# Shaping a minibinder against a carboxymuconolactone decarboxylase-like protein

The target is a carboxymuconolactone decarboxylase-like domain-containing protein from the Bacteroidota/Chlorobiota group.

Target sequence: MTQFKLHTLESAPEGSKEILEAALKQNGFVPNLYGIMAESPEVLKAYTQMNQLFNETSLSPVEKNIVWLTVSYHNSCHYCMAIHSMAAKMFKVPEVMIEALRNNKPLNDAKLEALRKFTALLVEKRGWASDDEVQEFLEAGFSQKNVLEIIVGIGQKIISNYVNHLAHTPLDKQIEAFKWEARS

Starting binder: STFKEAFVAYARGNIEKAADEGNDEMAEALRRFVRDFLREHGDNDDYDPSEVFEQFLALQRQFLQ

All structures and mutation effects described here come from computation, not from experiment.

## The first helix and its partners

Trial 1 mutates binder glutamate 16 to tryptophan and arginine 61 to glutamate, and is a far poorer predicted binder than the starting design, our first reference. Glu16 originally lies against target Lys173, while Arg61 hydrogen-bonds to the backbone of target Lys25. The mutant cannot be placed reliably on the target, and either mutation could be responsible.

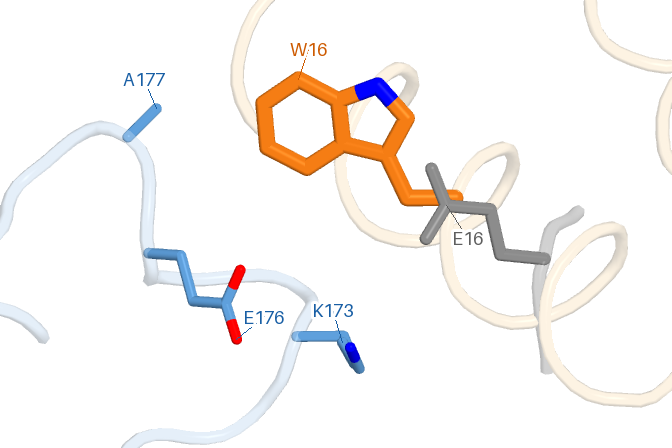
Glutamate 16 to tryptophan near target Lys173, Glu176 and Ala177, with the old side chain gray, the new one orange and target residues blue. The close-ups each come from a single predicted structure, whose polar contacts are dashed; only those that persist from model to model count as bonds in the text.

Trial 2, phenylalanine 7 to isoleucine, is predicted to be strongly deleterious. Both side chains contact target Met90, but binder Asn14 and Gln60 lose their hydrogen bonds to the backbone of target Gly28. The smaller, branched residue may alter how the binder's helices sit together.

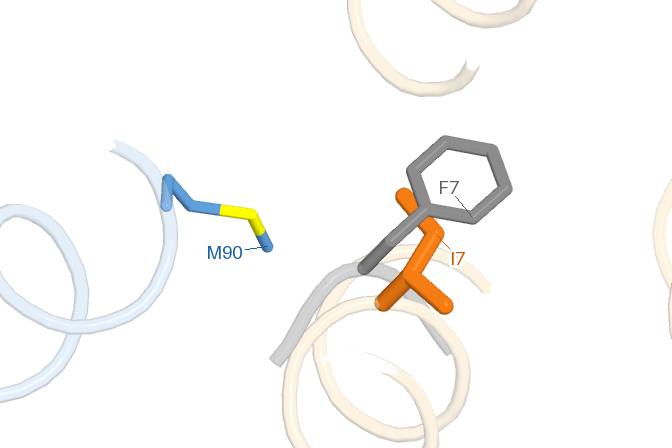
Phenylalanine 7 to isoleucine beside target Met90.

Trial 3 changes lysine 17 to glutamine and aspartate 20 to glutamate, and comes out ahead in the prediction. Lys17 only brushes target Lys173, a like charge, whereas neutral Gln17 hydrogen-bonds to target Gln174. The longer Glu20 preserves the salt bridge with Lys173, and binder Gln60 settles against target Gly28. Both mutations enter the reference, though their contributions cannot be separated.

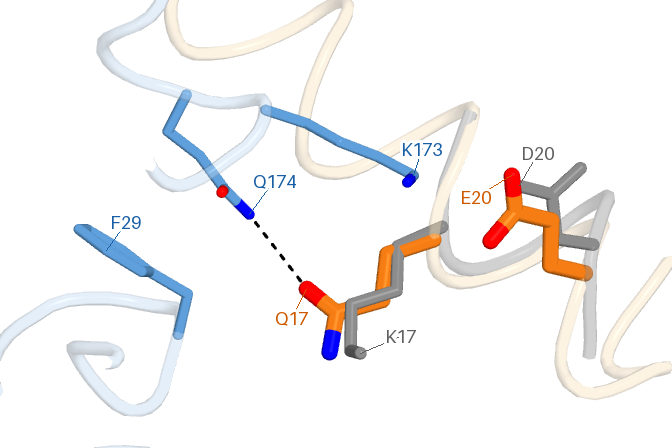
Lysine 17 to glutamine and aspartate 20 to glutamate, with target Phe29, Lys173 and Gln174.

With phenylalanine 3 to methionine and glycine 13 to leucine, trial 4 is much less likely to bind, by the model. In the reference, Phe3 rests on target Met90 and Gly13 skims target Lys173 and Gln174. No dependable binding arrangement emerges for the mutant. Leucine may crowd a close approach, although losing the aromatic ring could also matter.

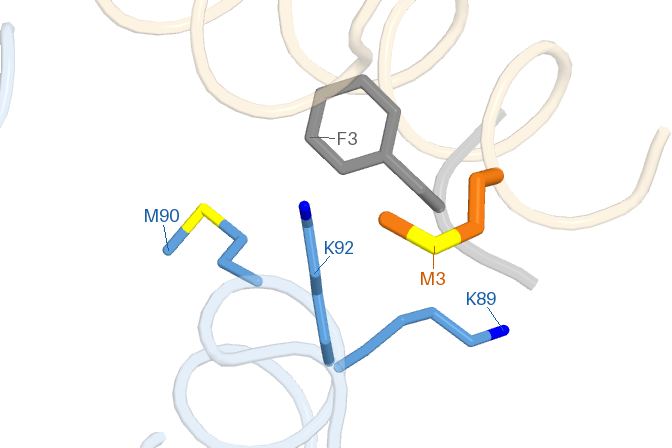
Phenylalanine 3 to methionine near target Lys89, Met90 and Lys92.

Trial 5, asparagine 14 to arginine with glutamate 16 to leucine, is predicted to bind far more weakly. Arg14 retains the hydrogen bond to target Gly28 but gives up asparagine's packing and hydrogen bond with target Gln174. Leu16 still touches target Lys173. The short amide may suit Gln174 better, but the pair also adds positive charge and removes negative charge near that lysine.

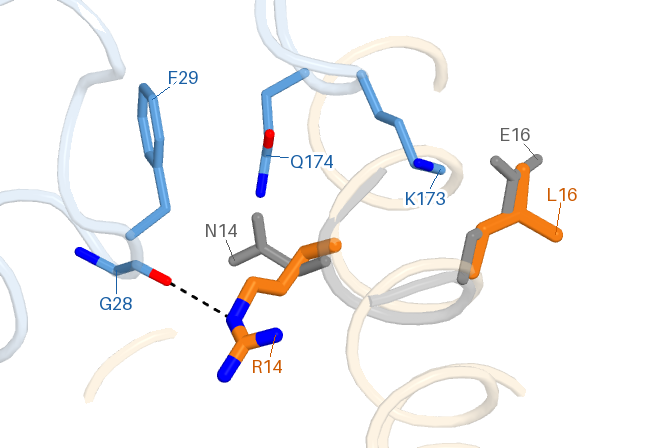
Asparagine 14 to arginine and glutamate 16 to leucine, with target Gly28, Phe29, Lys173 and Gln174.

Trial 6 turns phenylalanine 7 to proline and falls far behind in the prediction. Proline contacts target Met90, which Phe7 only grazes in the current reference, and binder Asp48 gains a salt bridge with target Lys92. However, binder Phe3 leaves Met90, Ala9 leaves target Phe178, and Asn14 loses its bond to target Gly28. Proline cannot donate a backbone hydrogen bond and probably distorts the first helix.

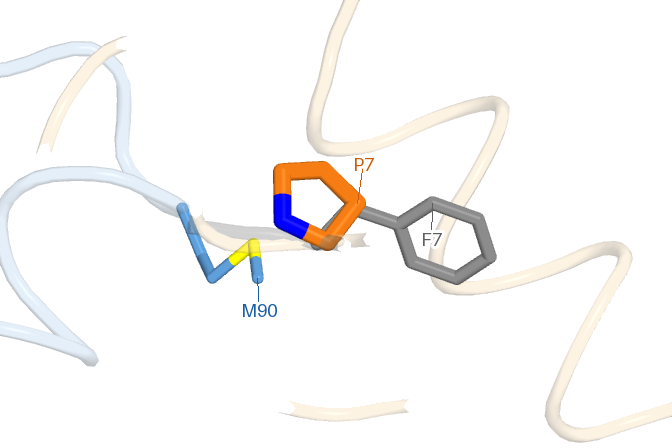
Phenylalanine 7 to proline beside target Met90.

In trial 7, alanine 9 to glutamate and glutamine 17 to glycine give a poorer predicted binder. Glu9 keeps alanine's contact with target Phe178 and also reaches target Ala177, but these nonpolar partners offer a carboxylate little. Gly17 forfeits the hydrogen bond to target Gln174. A new salt bridge between binder Glu5 and target Lys89 evidently does not compensate.

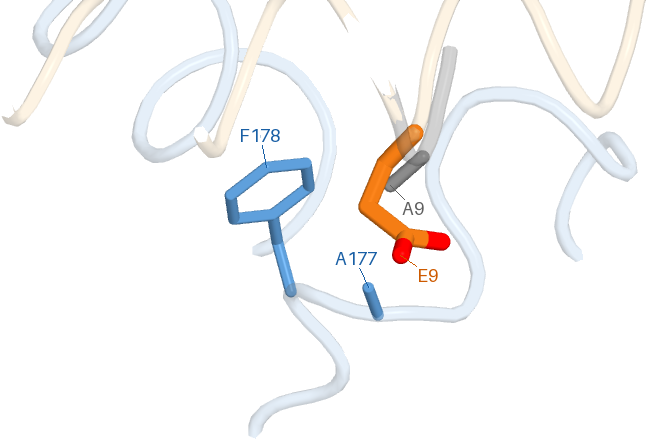
Alanine 9 to glutamate beside target Ala177 and Phe178.

Trial 8 combines glutamate 16 to proline with glutamine 17 to glutamate and is predicted to be highly deleterious. Pro16 loses hold of target Lys173, while Glu17 trades the hydrogen bond with target Gln174 for a salt bridge to that lysine. Binder Asn14 shifts its backbone partner from target Gly28 to Asn27. A proline within the helix may cost more than the charge pair returns.

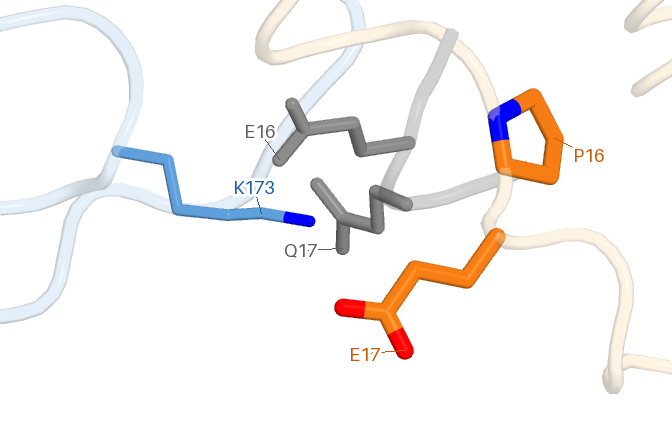
Glutamate 16 to proline and glutamine 17 to glutamate near target Lys173, with the old binder laid onto the new pose.

## Where the first and third helices meet the target

Trial 9, glutamate 16 to lysine with arginine 61 to histidine, is predicted to be roughly neutral, and the reference stays. Lys16 lies against target Lys173 despite the charge reversal, suggesting that this contact relies on the side chain's hydrocarbon stem. His61 loses arginine's packing and backbone hydrogen bond at target Lys25. Unless the mutations offset each other, neither original residue is essential.

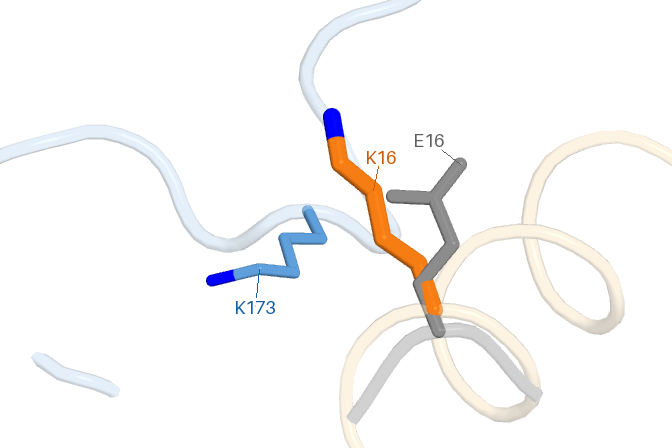
Glutamate 16 to lysine beside target Lys173.

Glycine 13 to tyrosine and glutamine 17 to tryptophan make trial 10 a much poorer predicted binder. Large rings replace both the glycine that skims target Lys173 and Gln174 and the amide that bonds to Gln174, and the model finds no trustworthy placement. As in trial 4, bulk at position 13 is a plausible but unisolated cause.

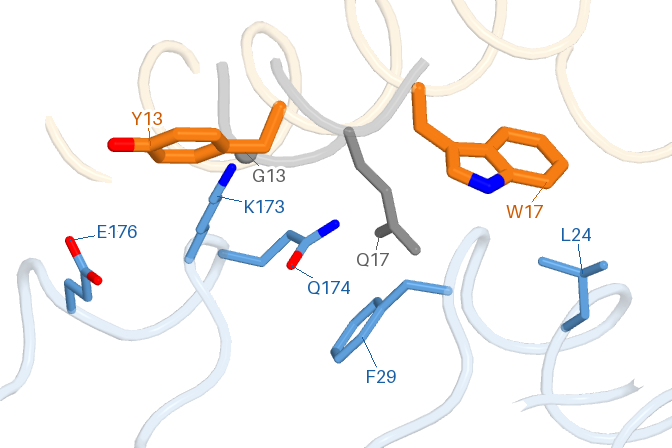
Glycine 13 to tyrosine and glutamine 17 to tryptophan, with target Leu24, Phe29, Lys173, Gln174 and Glu176.

Trial 11 mutates tyrosine 10 to phenylalanine and leucine 57 to asparagine, and is predicted to bind more weakly. Phe10 stays against target Phe29, Met86 and Gln174 but loses contact with Met90 and, lacking a hydroxyl, the hydrogen bond to the target's Asn27 backbone. Position 57 makes only glancing contact either way. The hydroxyl may anchor the ring, though Asn57 could share the blame.

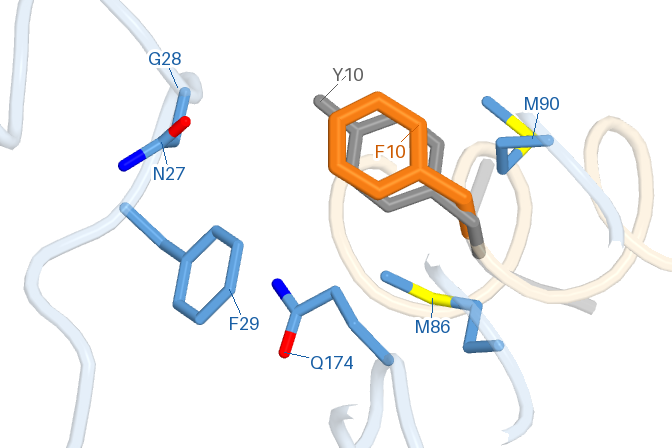
Tyrosine 10 to phenylalanine among target Asn27, Gly28, Phe29, Met86, Met90 and Gln174.

Trial 12, phenylalanine 7 to tryptophan with glutamate 20 to serine, comes out behind in the prediction. Trp7 makes fuller contact with target Met90, but binder Ala9 loses target Phe178 and Asn14 loses its bond to target Gly28. Short, uncharged Ser20 cannot maintain the salt bridge with target Lys173, which may add to the cost.

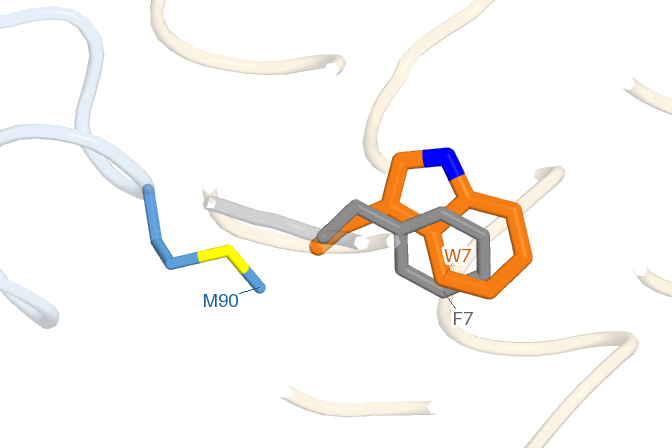
Phenylalanine 7 to tryptophan beside target Met90.

Trial 13 changes glutamine 60 to histidine and is a better predicted binder. On the third helix, His60 preserves glutamine's packing and backbone hydrogen bond at target Gly28 and adds contact with target Leu24. The imidazole seems to serve both needs, offering a polar nitrogen and a flat face. Binder Asn14 loses its own bond to Gly28, so that bond appears dispensable. His60 joins the reference.

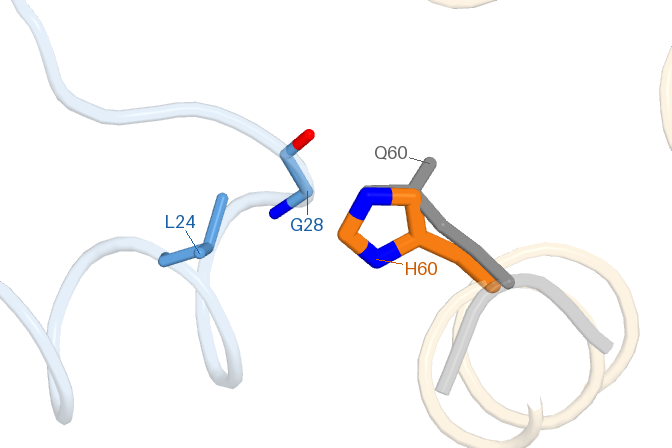
Glutamine 60 to histidine beside target Leu24 and Gly28.

With glutamate 16 to aspartate and leucine 57 to methionine, trial 14 is less likely to bind, by the model. Met57 keeps the contact that leucine now makes with target Asn27 and extends to Gly28, while the shorter Asp16 nearly loses target Lys173. Together with trial 9, this suggests that reach matters more than charge at position 16, although methionine may carry its own cost.

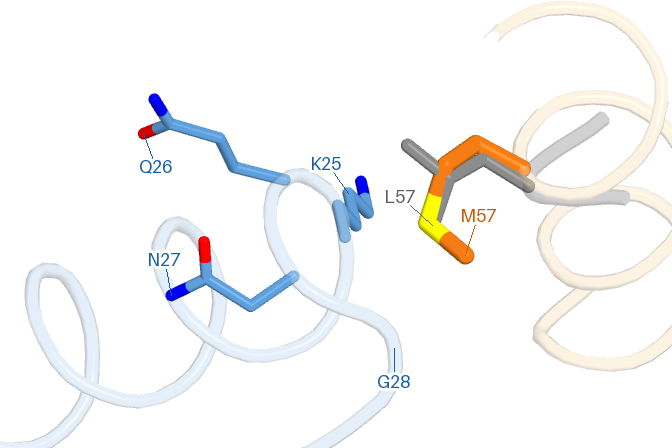
Leucine 57 to methionine near target Lys25, Gln26, Asn27 and Gly28.

## Side chains facing target Met90 and Gln174

Trial 15 makes phenylalanine 7 to tryptophan alone and is predicted to be deleterious. Tryptophan again presses on target Met90 where phenylalanine only grazes it, so the contacts do not explain the result. Since isoleucine and proline also fare poorly, phenylalanine may best fit the binder's own core.

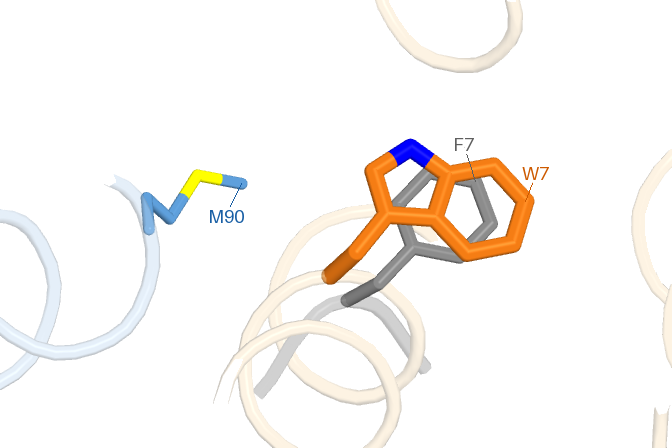
Phenylalanine 7 to tryptophan, with target Met90.

Trial 16, glutamine 17 to glycine alone, is predicted to bind more weakly. The hydrogen bond to target Gln174 disappears, leaving only a faint touch on target Lys173. This supports a role for the glutamine, probably both as a polar partner and as a better helix former than glycine.

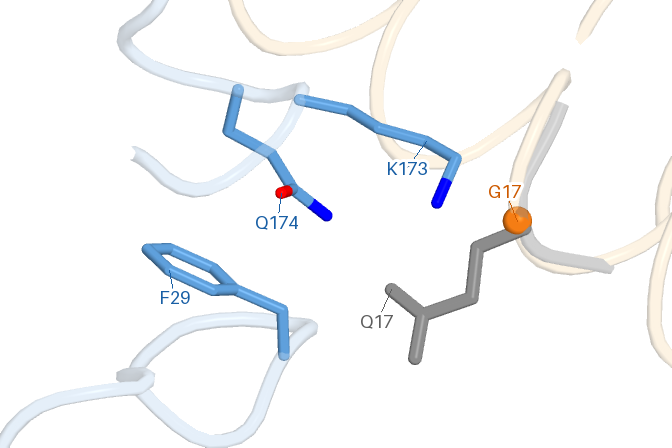
Glutamine 17 to glycine near target Phe29, Lys173 and Gln174.

## What the target asks of a binder

The best design overall comes from trial 13. It carries lysine 17 to glutamine, aspartate 20 to glutamate and glutamine 60 to histidine, and is a better predicted binder than the start, with a confidently modelled interface.

Final binder: STFKEAFVAYARGNIEQAAEEGNDEMAEALRRFVRDFLREHGDNDDYDPSEVFEQFLALHRQFLQ

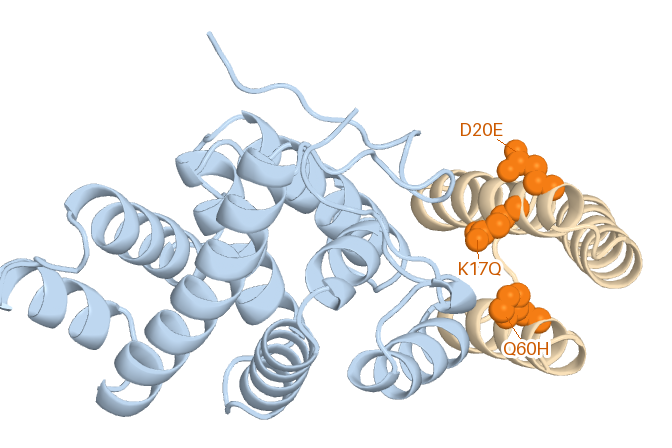
The final complex, with the target pale blue, the binder pale orange and side chains that differ from the start as orange spheres.

The predictions favor a nonpolar patch bordered by well-placed polar groups. Binder Phe3 and Phe53 cover target Met90, and Ala6 and Ala9 lie against target Phe178. Binder Tyr10 bridges target Phe29, Met86, Met90 and Gln174 while hydrogen-bonding to the Asn27 backbone. Several of these residues are never varied alone or at all, so their roles remain inferred.

Facing the target's Lys173 and Gln174 loop, the model favors binder amides at 14 and 17, a long side chain at 16 and an acid at 20. On the third helix, it prefers histidine to glutamine at 60, against target Leu24 and Gly28.

The predictions argue against replacing binder Phe7, putting proline in the first helix or glycine at 17, and probably against any bulk at 13. An added contact is no guarantee of predicted improvement, especially when others are lost.